# Stepwise swaps in an antibody Fv against an XRE family transcriptional regulator

The target is an XRE family transcriptional regulator from Brevundimonas, possibly one domain of it.

Target sequence: MCEISRMTQTEICEKSTLAKALKDRVGISTSYAHEIAHGQRTPSLRLAVKIEQVLGIAPARWVSPANDTSPASEAA

Starting antibody Fv, with VH (H:) and VL (L:) each numbered sequentially: VH: EVQLQQSGAELVKPGASVKLSCTASGFTSTYQPMHWVKQRPEQGLEWIGRIDIGSGNTKYDPKFQGKATITADTSSNTAYLQLSSLTSEDTAVYYCARGVAFEYWGQGTTLTVSS VL: DIVLTQSQKFMSTSVGDRVSVTCKASQNVNNALAWYQQKPGQSPKALIYSASTRFSGVPDRFTGSGSGTDFTLTISNVQSEDLAEYFCQQGRSSLTTFGGGTKLEIK

Here is the predicted structure of the unmutated complex.
Amino acid sequence: MCEISRMTQTEICEKSTLAKALKDRVGISTSYAHEIAHGQRTPSLRLAVKIEQVLGIAPARWVSPANDTSPASEAA
Amino acid sequence: EVQLQQSGAELVKPGASVKLSCTASGFTSTYQPMHWVKQRPEQGLEWIGRIDIGSGNTKYDPKFQGKATITADTSSNTAYLQLSSLTSEDTAVYYCARGVAFEYWGQGTTLTVSS
Amino acid sequence: DIVLTQSQKFMSTSVGDRVSVTCKASQNVNNALAWYQQKPGQSPKALIYSASTRFSGVPDRFTGSGSGTDFTLTISNVQSEDLAEYFCQQGRSSLTTFGGGTKLEIK
């Protein structure tokens, strides 16, 4: 695995705080929050709207393609 | 490494408008929210609002509706805070902060509104 | 609006001591509470999020505790560089708010 420690550290921090915010402020389970924050699952449209209302992240972030974090289930 | 760089101090007259800037550098994404926070010496910290730099979507504290306008330039990863119809109540330090947990803060911009 | 009250505006302590800064919310904020440190002449620095989770690089002597409405930031083994104002912040509502701050002085 290629090591890009400085930029990766910032991304790790932001994903960790996002997962915690999804759990504690939006109110979803710990595992679901982790999966969303790490791009392993896509929130439903209803949840994505709630995430924007609470956290300020636009729903388009969760939708492929472009420069957002794509869920693992999105086709390449 | 990562940085939020804010524009310089401003001295402006009542009734004018001013546009403050905050440029994020060293970050690999644009999808984290950018916030603006006002600090007056005896008033503590007040959240003004936030923007998703990528989409331009905003939310404001109602106290700043009509006073503040937050915009962004995605290509330069810069957020702006425009304050209109300035009064002495607008004299403050203004911070930008990034992230859902306000993980990163700019150095602050001092705005002085004086005749 | 959710009001956060830091009842002690000013606290004084000595190096090596243990001090606790309190924050009380007017409504339940679950664990959606953060703590910030602002040293004189500097911008705020994030210390704690989600009530008790330290940001990377924050010393172990800073601990956050509490949930719901009553929260505490505890600084053990206080150091001279801990001279700062400490603010709590709630993220439970879409209109995030800050506490009024607690200034910590080191004798």

Effects on binding are judged in silico, from how well a model rates each interface, so structures and outcomes alike are computed, not measured.

## Step 1: H:Phe27 to Leu, H:Val100 to Tyr, L:Ser50 to Trp

In CDR-H1, H:Phe27 packs on target Thr10. In CDR-H3, H:Val100 sits against target Thr17, Leu18, Ala21, Leu55 and Ile57, and its backbone hydrogen-bonds to target Arg25. In CDR-L2, L:Ser50 packs on target Lys20 and hydrogen-bonds to target Asp24.

The triple swap underperforms in silico by a wide margin, and the starting design remains the incumbent. The model finds no placement it trusts, so there are no new contacts to read. Two much larger side chains, Tyr and Trp, may crowd the interface, but the three swaps cannot be separated.

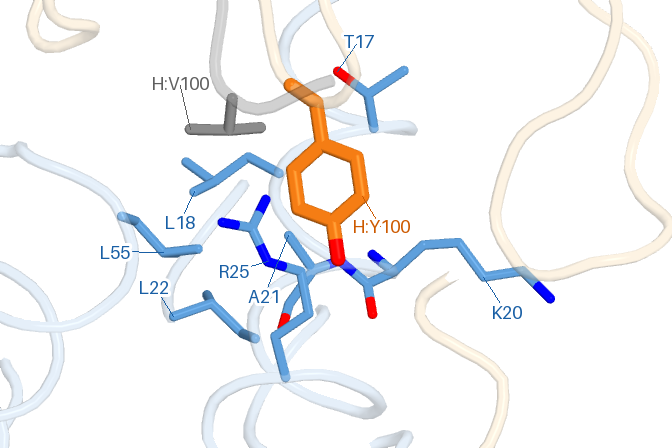
H:Val100 to Tyr, laid onto the earlier design's pose, near target Thr17, Leu18, Ala21 and Leu55, with the old side chain gray, the new one orange and the target's residues blue. Only one of the repeated predictions is pictured each time, with dashes for its possible hydrogen bonds; the text goes by what most predictions agree on, which may be fewer bonds.

## Step 2: L:Gly91 to Pro

L:Gly91, in CDR-L3, meets the target through its backbone, which hydrogen-bonds to target Arg25.

Predicted binding is far weaker, and the incumbent stays. Again no reliable pose emerges. Proline stiffens the backbone, which probably suits poorly a position whose contact is made by the backbone itself.

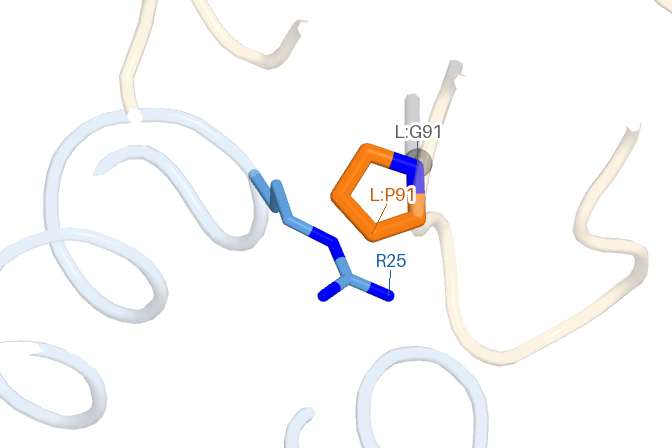
L:Gly91 to Pro, laid onto the earlier design's pose, beside target Arg25.

## Step 3: L:Gly91 to Gln

The same glycine, with its backbone hydrogen bond to target Arg25, now takes a flexible polar side chain.

The modelled interface improves, and this design becomes the incumbent. L:Gln91 keeps the backbone hydrogen bond and also packs on target Arg25, while H:Arg50 no longer packs on target Leu55. The likely gain is added side-chain contact without loss of the backbone one.

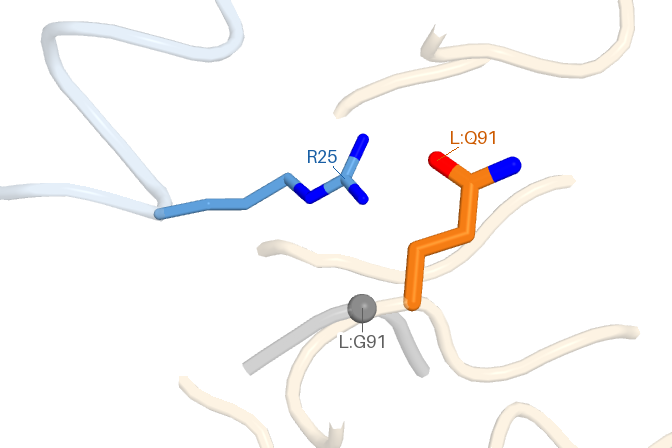
L:Gly91 to Gln beside target Arg25.

## Step 4: H:Pro33 to Glu

H:Pro33, in CDR-H1, lightly touches target Leu55, Gly56 and Ile57.

The swap leaves predicted binding far weaker, so the incumbent is kept. H:Glu33 still grazes Leu55 and Gly56. Elsewhere, H:Tyr31 loses its packing on target Arg61 and H:Arg50 its hydrogen bond to the backbone of target Gln53, while L:Ser56 gains contact with target Cys2. A negative charge beside a largely apolar patch is a plausible cause.

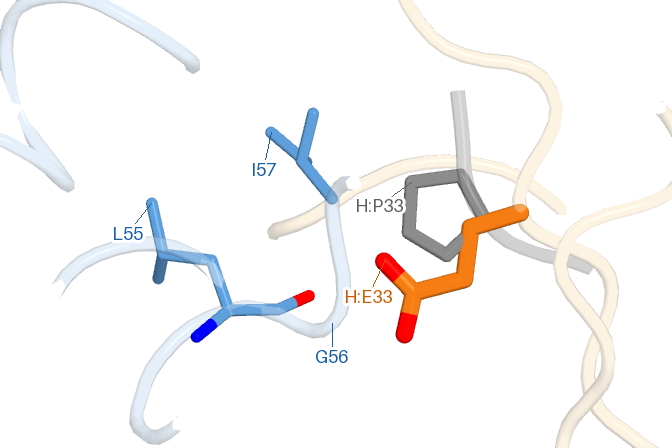
H:Pro33 to Glu near target Leu55, Gly56 and Ile57.

## Step 5: H:Ser29 to Arg

H:Ser29, also in CDR-H1, makes slight contact with target Glu14 and Arg61.

Predicted binding is essentially unchanged, and the incumbent stays. H:Arg29 packs on target Thr69 instead, perhaps simply trading one minor contact for another.

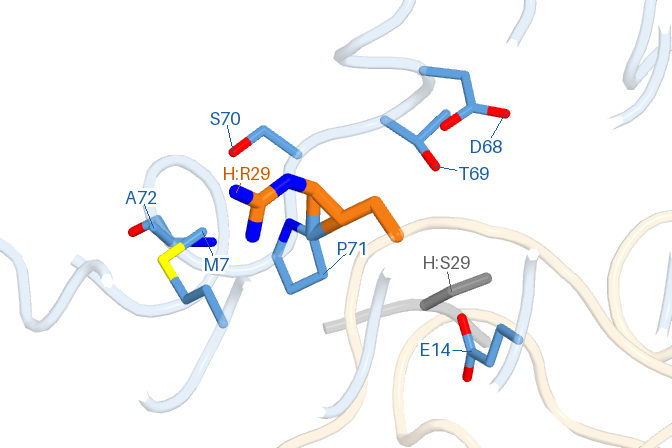
H:Ser29 to Arg near target Glu14 and Thr69.

## Step 6: H:Arg50 to Tyr, L:Ser94 to Thr

The side chain of H:Arg50, in CDR-H2, hydrogen-bonds to the backbone of target Glu52 and Gln53 and packs on target Gly56. L:Ser94, in CDR-L3, only grazes target Gln53.

The pair performs about on par with the incumbent in silico and is not carried forward. H:Tyr50 keeps Gly56 but not the hydrogen bonds; L:Thr94 packs on target Leu55. Some CDR-H3 contacts with target Thr17 and Ala21 also disappear. Gains and losses may balance, though the pair hides each swap's share.

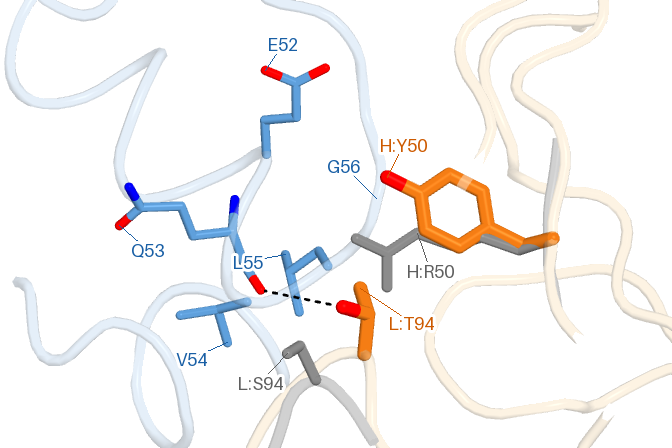
H:Arg50 to Tyr and L:Ser94 to Thr, with the old binder laid onto the new pose, near target Glu52, Gln53, Leu55 and Gly56.

## Step 7: H:Asp52 to Ile, H:Asn57 to His, H:Arg98 to Phe

Three polar side chains change. In CDR-H2, H:Asp52 packs on target Ala58 and hydrogen-bonds to its backbone, and H:Asn57 hydrogen-bonds to target Glu52. In CDR-H3, H:Arg98 forms a salt bridge with target Glu14.

The modelled interface deteriorates severely, leaving the incumbent in place. With no dependable pose, individual effects are unreadable. Ile and Phe cannot replace the lost charges, which probably contributes.

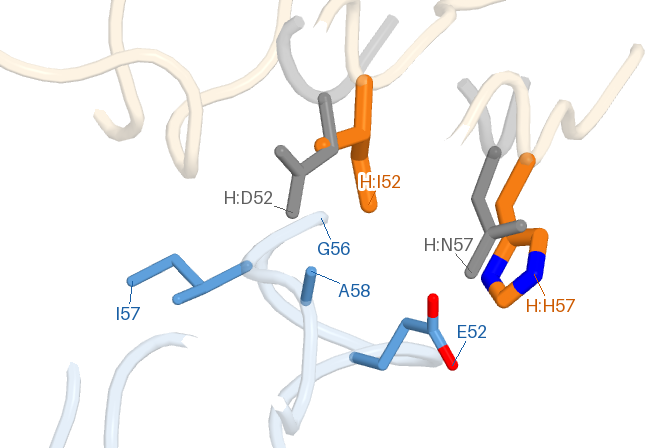
H:Asp52 to Ile and H:Asn57 to His near target Glu52 and Ala58.

## Step 8: H:Thr28 to Ser, H:Ser29 to Lys, H:Pro33 to Ala

All three lie in CDR-H1. H:Thr28 packs on target Met7 and Glu11 and hydrogen-bonds to Glu11; H:Ser29 and H:Pro33 make only the light contacts described above.

The trio underperforms in silico, and the incumbent holds. H:Ser28 now hydrogen-bonds to target Glu14, H:Lys29 reaches target Arg61 through its backbone, and H:Ala33 has no steady contact. Yet H:Arg98 loses its salt bridge with Glu14, a loss that may outweigh the local gains.

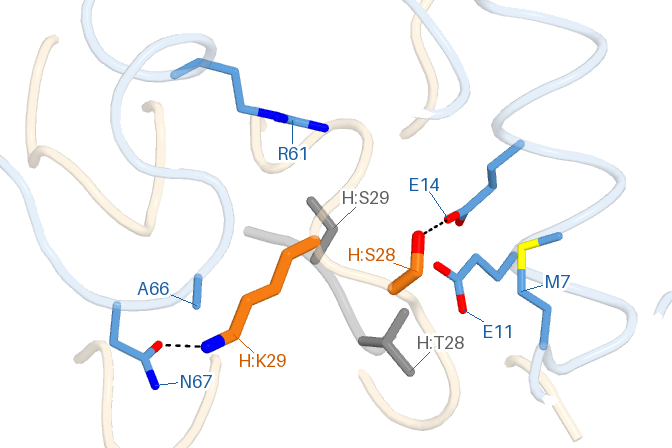
H:Thr28 to Ser and H:Ser29 to Lys near target Met7, Glu11, Glu14 and Arg61.

## Step 9: H:Phe27 to Gln, L:Thr53 to Asp, L:Arg92 to Leu

H:Phe27 packs on target Thr10. L:Thr53, in CDR-L2, lightly touches target Lys20, and L:Arg92, in CDR-L3, has no steady partner.

Together they outperform the incumbent in silico and replace it. H:Gln27 brushes target Thr8 and Thr10, L:Leu92 brushes target Asp24 and Arg25, and L:Asp53 forms a salt bridge with Lys20. That pairing of opposite charges is the clearest candidate for the gain, but no swap is tested alone.

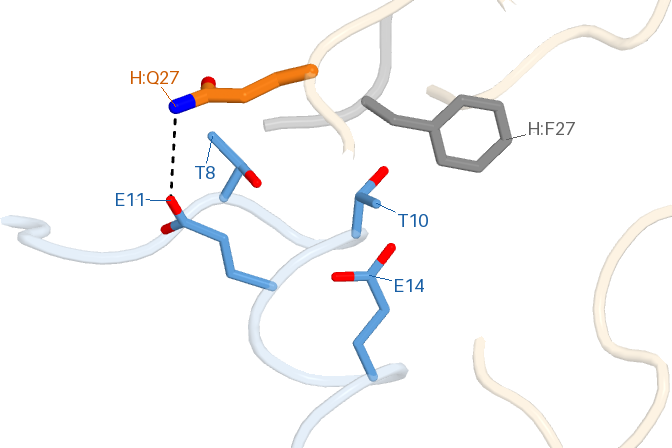
H:Phe27 to Gln near target Thr8 and Thr10.

## Step 10: L:Tyr49 to Val

L:Tyr49, a framework residue bordering CDR-L2, packs on target Ser16, Thr17 and Lys20.

Predicted binding becomes much weaker, and the incumbent stays. L:Val49 has no steady contact, while H:Tyr31 and H:Gln32 lose packing on target Ala60 and Glu14. New contacts elsewhere, including a hydrogen bond from L:Asn31 to target Asp24, do not compensate. Valine is probably too small to replace the tyrosine's broad contact.

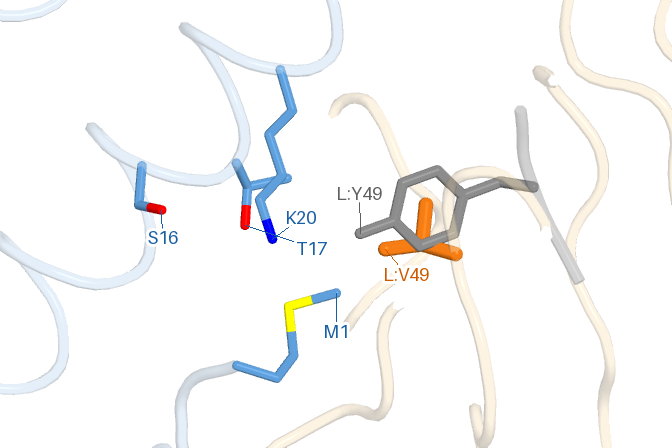
L:Tyr49 to Val near target Ser16, Thr17 and Lys20.

## Step 11: H:Val100 to Trp, L:Gln91 to Leu

H:Val100 packs on target Thr17, Ala21, Leu55 and Ile57, with its backbone hydrogen-bonded to target Arg25. L:Gln91 contacts Arg25 through both backbone and side chain.

The modelled interface worsens sharply; the incumbent is retained. H:Trp100 gains target Leu18 but loses Ala21 and the backbone hydrogen bond. L:Leu91 keeps its own backbone bond but not the packing. Tryptophan's bulk may be the problem, though the swaps are not separated.

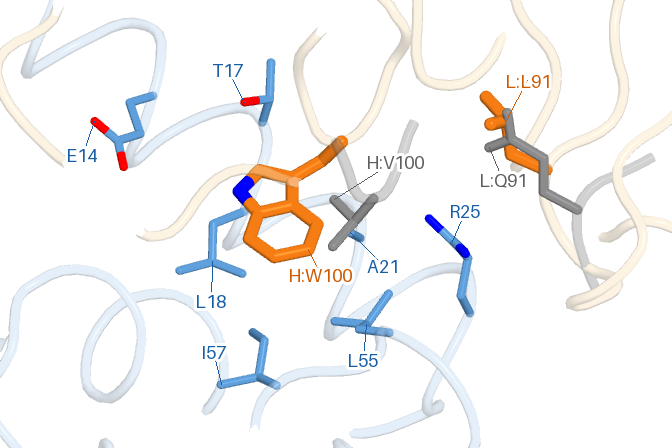
H:Val100 to Trp and L:Gln91 to Leu near target Thr17, Leu18, Ala21 and Arg25.

## Step 12: H:Ser29 to Arg

The swap from step 5 returns on the newer incumbent, where H:Ser29 again grazes target Glu14 and Arg61.

This time predicted binding is weaker, and the incumbent stays. H:Arg29 only skims target Glu11, and H:Gln32 stops packing on Glu14. These small changes do not clearly explain why the result differs from before.

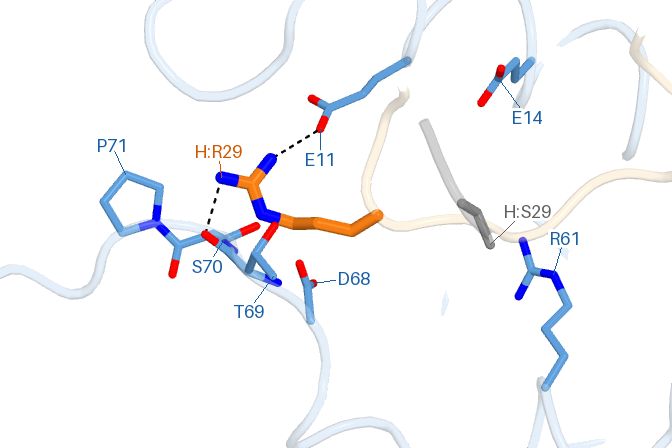
H:Ser29 to Arg near target Glu11, Glu14 and Arg61.

## Step 13: H:Arg50 to Leu, L:Leu92 to Trp

H:Arg50 hydrogen-bonds to the backbone of target Gln53 and packs on Gly56; L:Leu92 lightly touches target Asp24 and Arg25.

The pair underperforms in silico and is dropped. H:Leu50 keeps only Gly56, L:Trp92 packs on Arg25, and the whole pose shifts. H:Lys59 takes over the bond to Gln53's backbone, but L:Phe55 loses target Cys13. With so much moving, the contacts do not single out a cause.

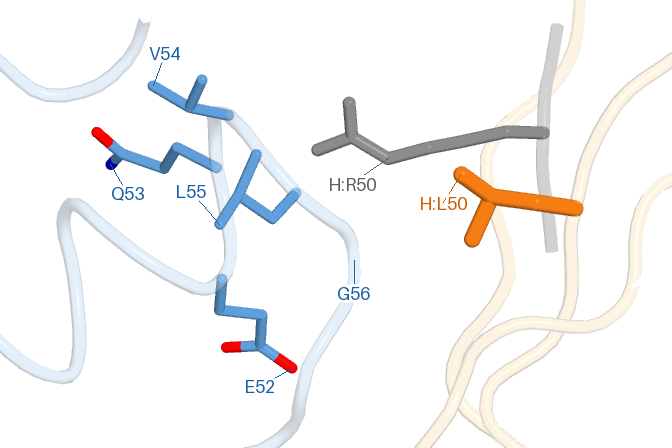
H:Arg50 to Leu near target Glu52, Gln53, Leu55 and Gly56.

## Step 14: L:Asn31 to Gly, L:Thr96 to Phe

L:Asn31, in CDR-L1, lightly touches target Asp24. L:Thr96, in CDR-L3, has no steady contact.

The modelled interface improves, and the pair enters the incumbent. L:Gly31 still grazes Asp24 and L:Phe96 grazes target Arg25. On the heavy chain, H:Ser29's backbone hydrogen-bonds to target Glu14 and H:Pro33 packs on Gly56, while H:Asp52 exchanges Ala58 for Glu52. The direct contacts are too slight to explain the gain.

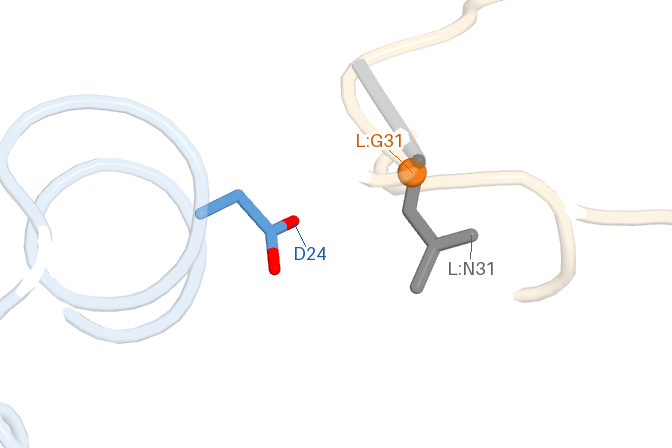
L:Asn31 to Gly near target Asp24.

## Step 15: H:Tyr31 to Ser, H:Val100 to Leu, L:Phe55 to Ala

H:Tyr31, in CDR-H1, packs on target Ala60 and Arg61. H:Val100 packs on target Thr17, Ala21 and Ile57 and keeps its backbone bond to Arg25. L:Phe55, in CDR-L2, packs on target Cys13 and Thr17.

Predicted binding is far weaker, and the incumbent stands. No pose is credible enough to interpret. Losing two aromatic side chains probably strips away contact, but the swaps remain entangled.

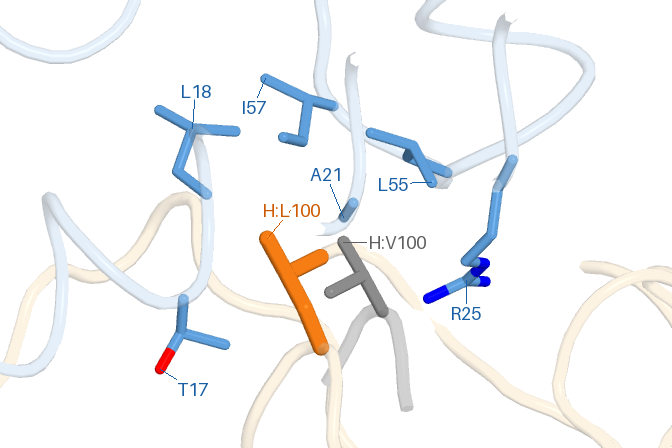
H:Val100 to Leu near target Thr17, Ala21, Arg25 and Ile57.

## The final design

The design from step 14 is the overall best, with far stronger predicted binding than the start. It carries H:Phe27 to Gln, L:Asn31 to Gly, L:Thr53 to Asp, L:Gly91 to Gln, L:Arg92 to Leu and L:Thr96 to Phe.

Final sequence: VH: EVQLQQSGAELVKPGASVKLSCTASGQTSTYQPMHWVKQRPEQGLEWIGRIDIGSGNTKYDPKFQGKATITADTSSNTAYLQLSSLTSEDTAVYYCARGVAFEYWGQGTTLTVSS VL: DIVLTQSQKFMSTSVGDRVSVTCKASQNVNGALAWYQQKPGQSPKALIYSASDRFSGVPDRFTGSGSGTDFTLTISNVQSEDLAEYFCQQQLSSLFTFGGGTKLEIK

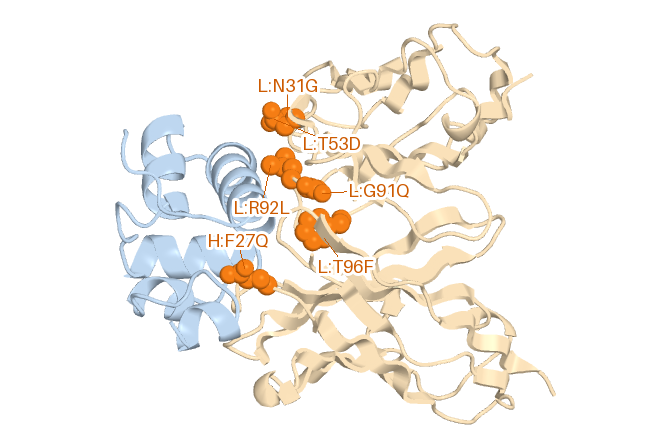
The whole final complex, target pale blue and binder pale orange, with side chains that differ from the start as orange spheres.

## What this target wants from a binder

The predictions favor a compact apolar residue at H:100, against target Thr17, Ala21 and Ile57. Valine stays, and Tyr, Trp and Leu all appear in much weaker designs, though always with other swaps. At L:49, the case for a large aromatic is cleaner: Tyr to Val alone is costly. H:Tyr31 and L:Phe55 also supply aromatic contact, but are tested only together.

Charge should match its surroundings. An acid at L:53 suits target Lys20, while an acid at H:33, beside Leu55 and Ile57, is disfavored. The polar residues H:Asp52 and H:Asn57 look worth keeping, with the caution that they change only as part of a trio.

At L:91, the backbone bond to target Arg25 needs a residue that leaves the backbone free: Gln is favored over Gly, and Pro is to be avoided. H:Ser29 gains nothing from Arg in either background. H:Arg50 is less clear, since its Tyr and Leu swaps come with partners and fare differently.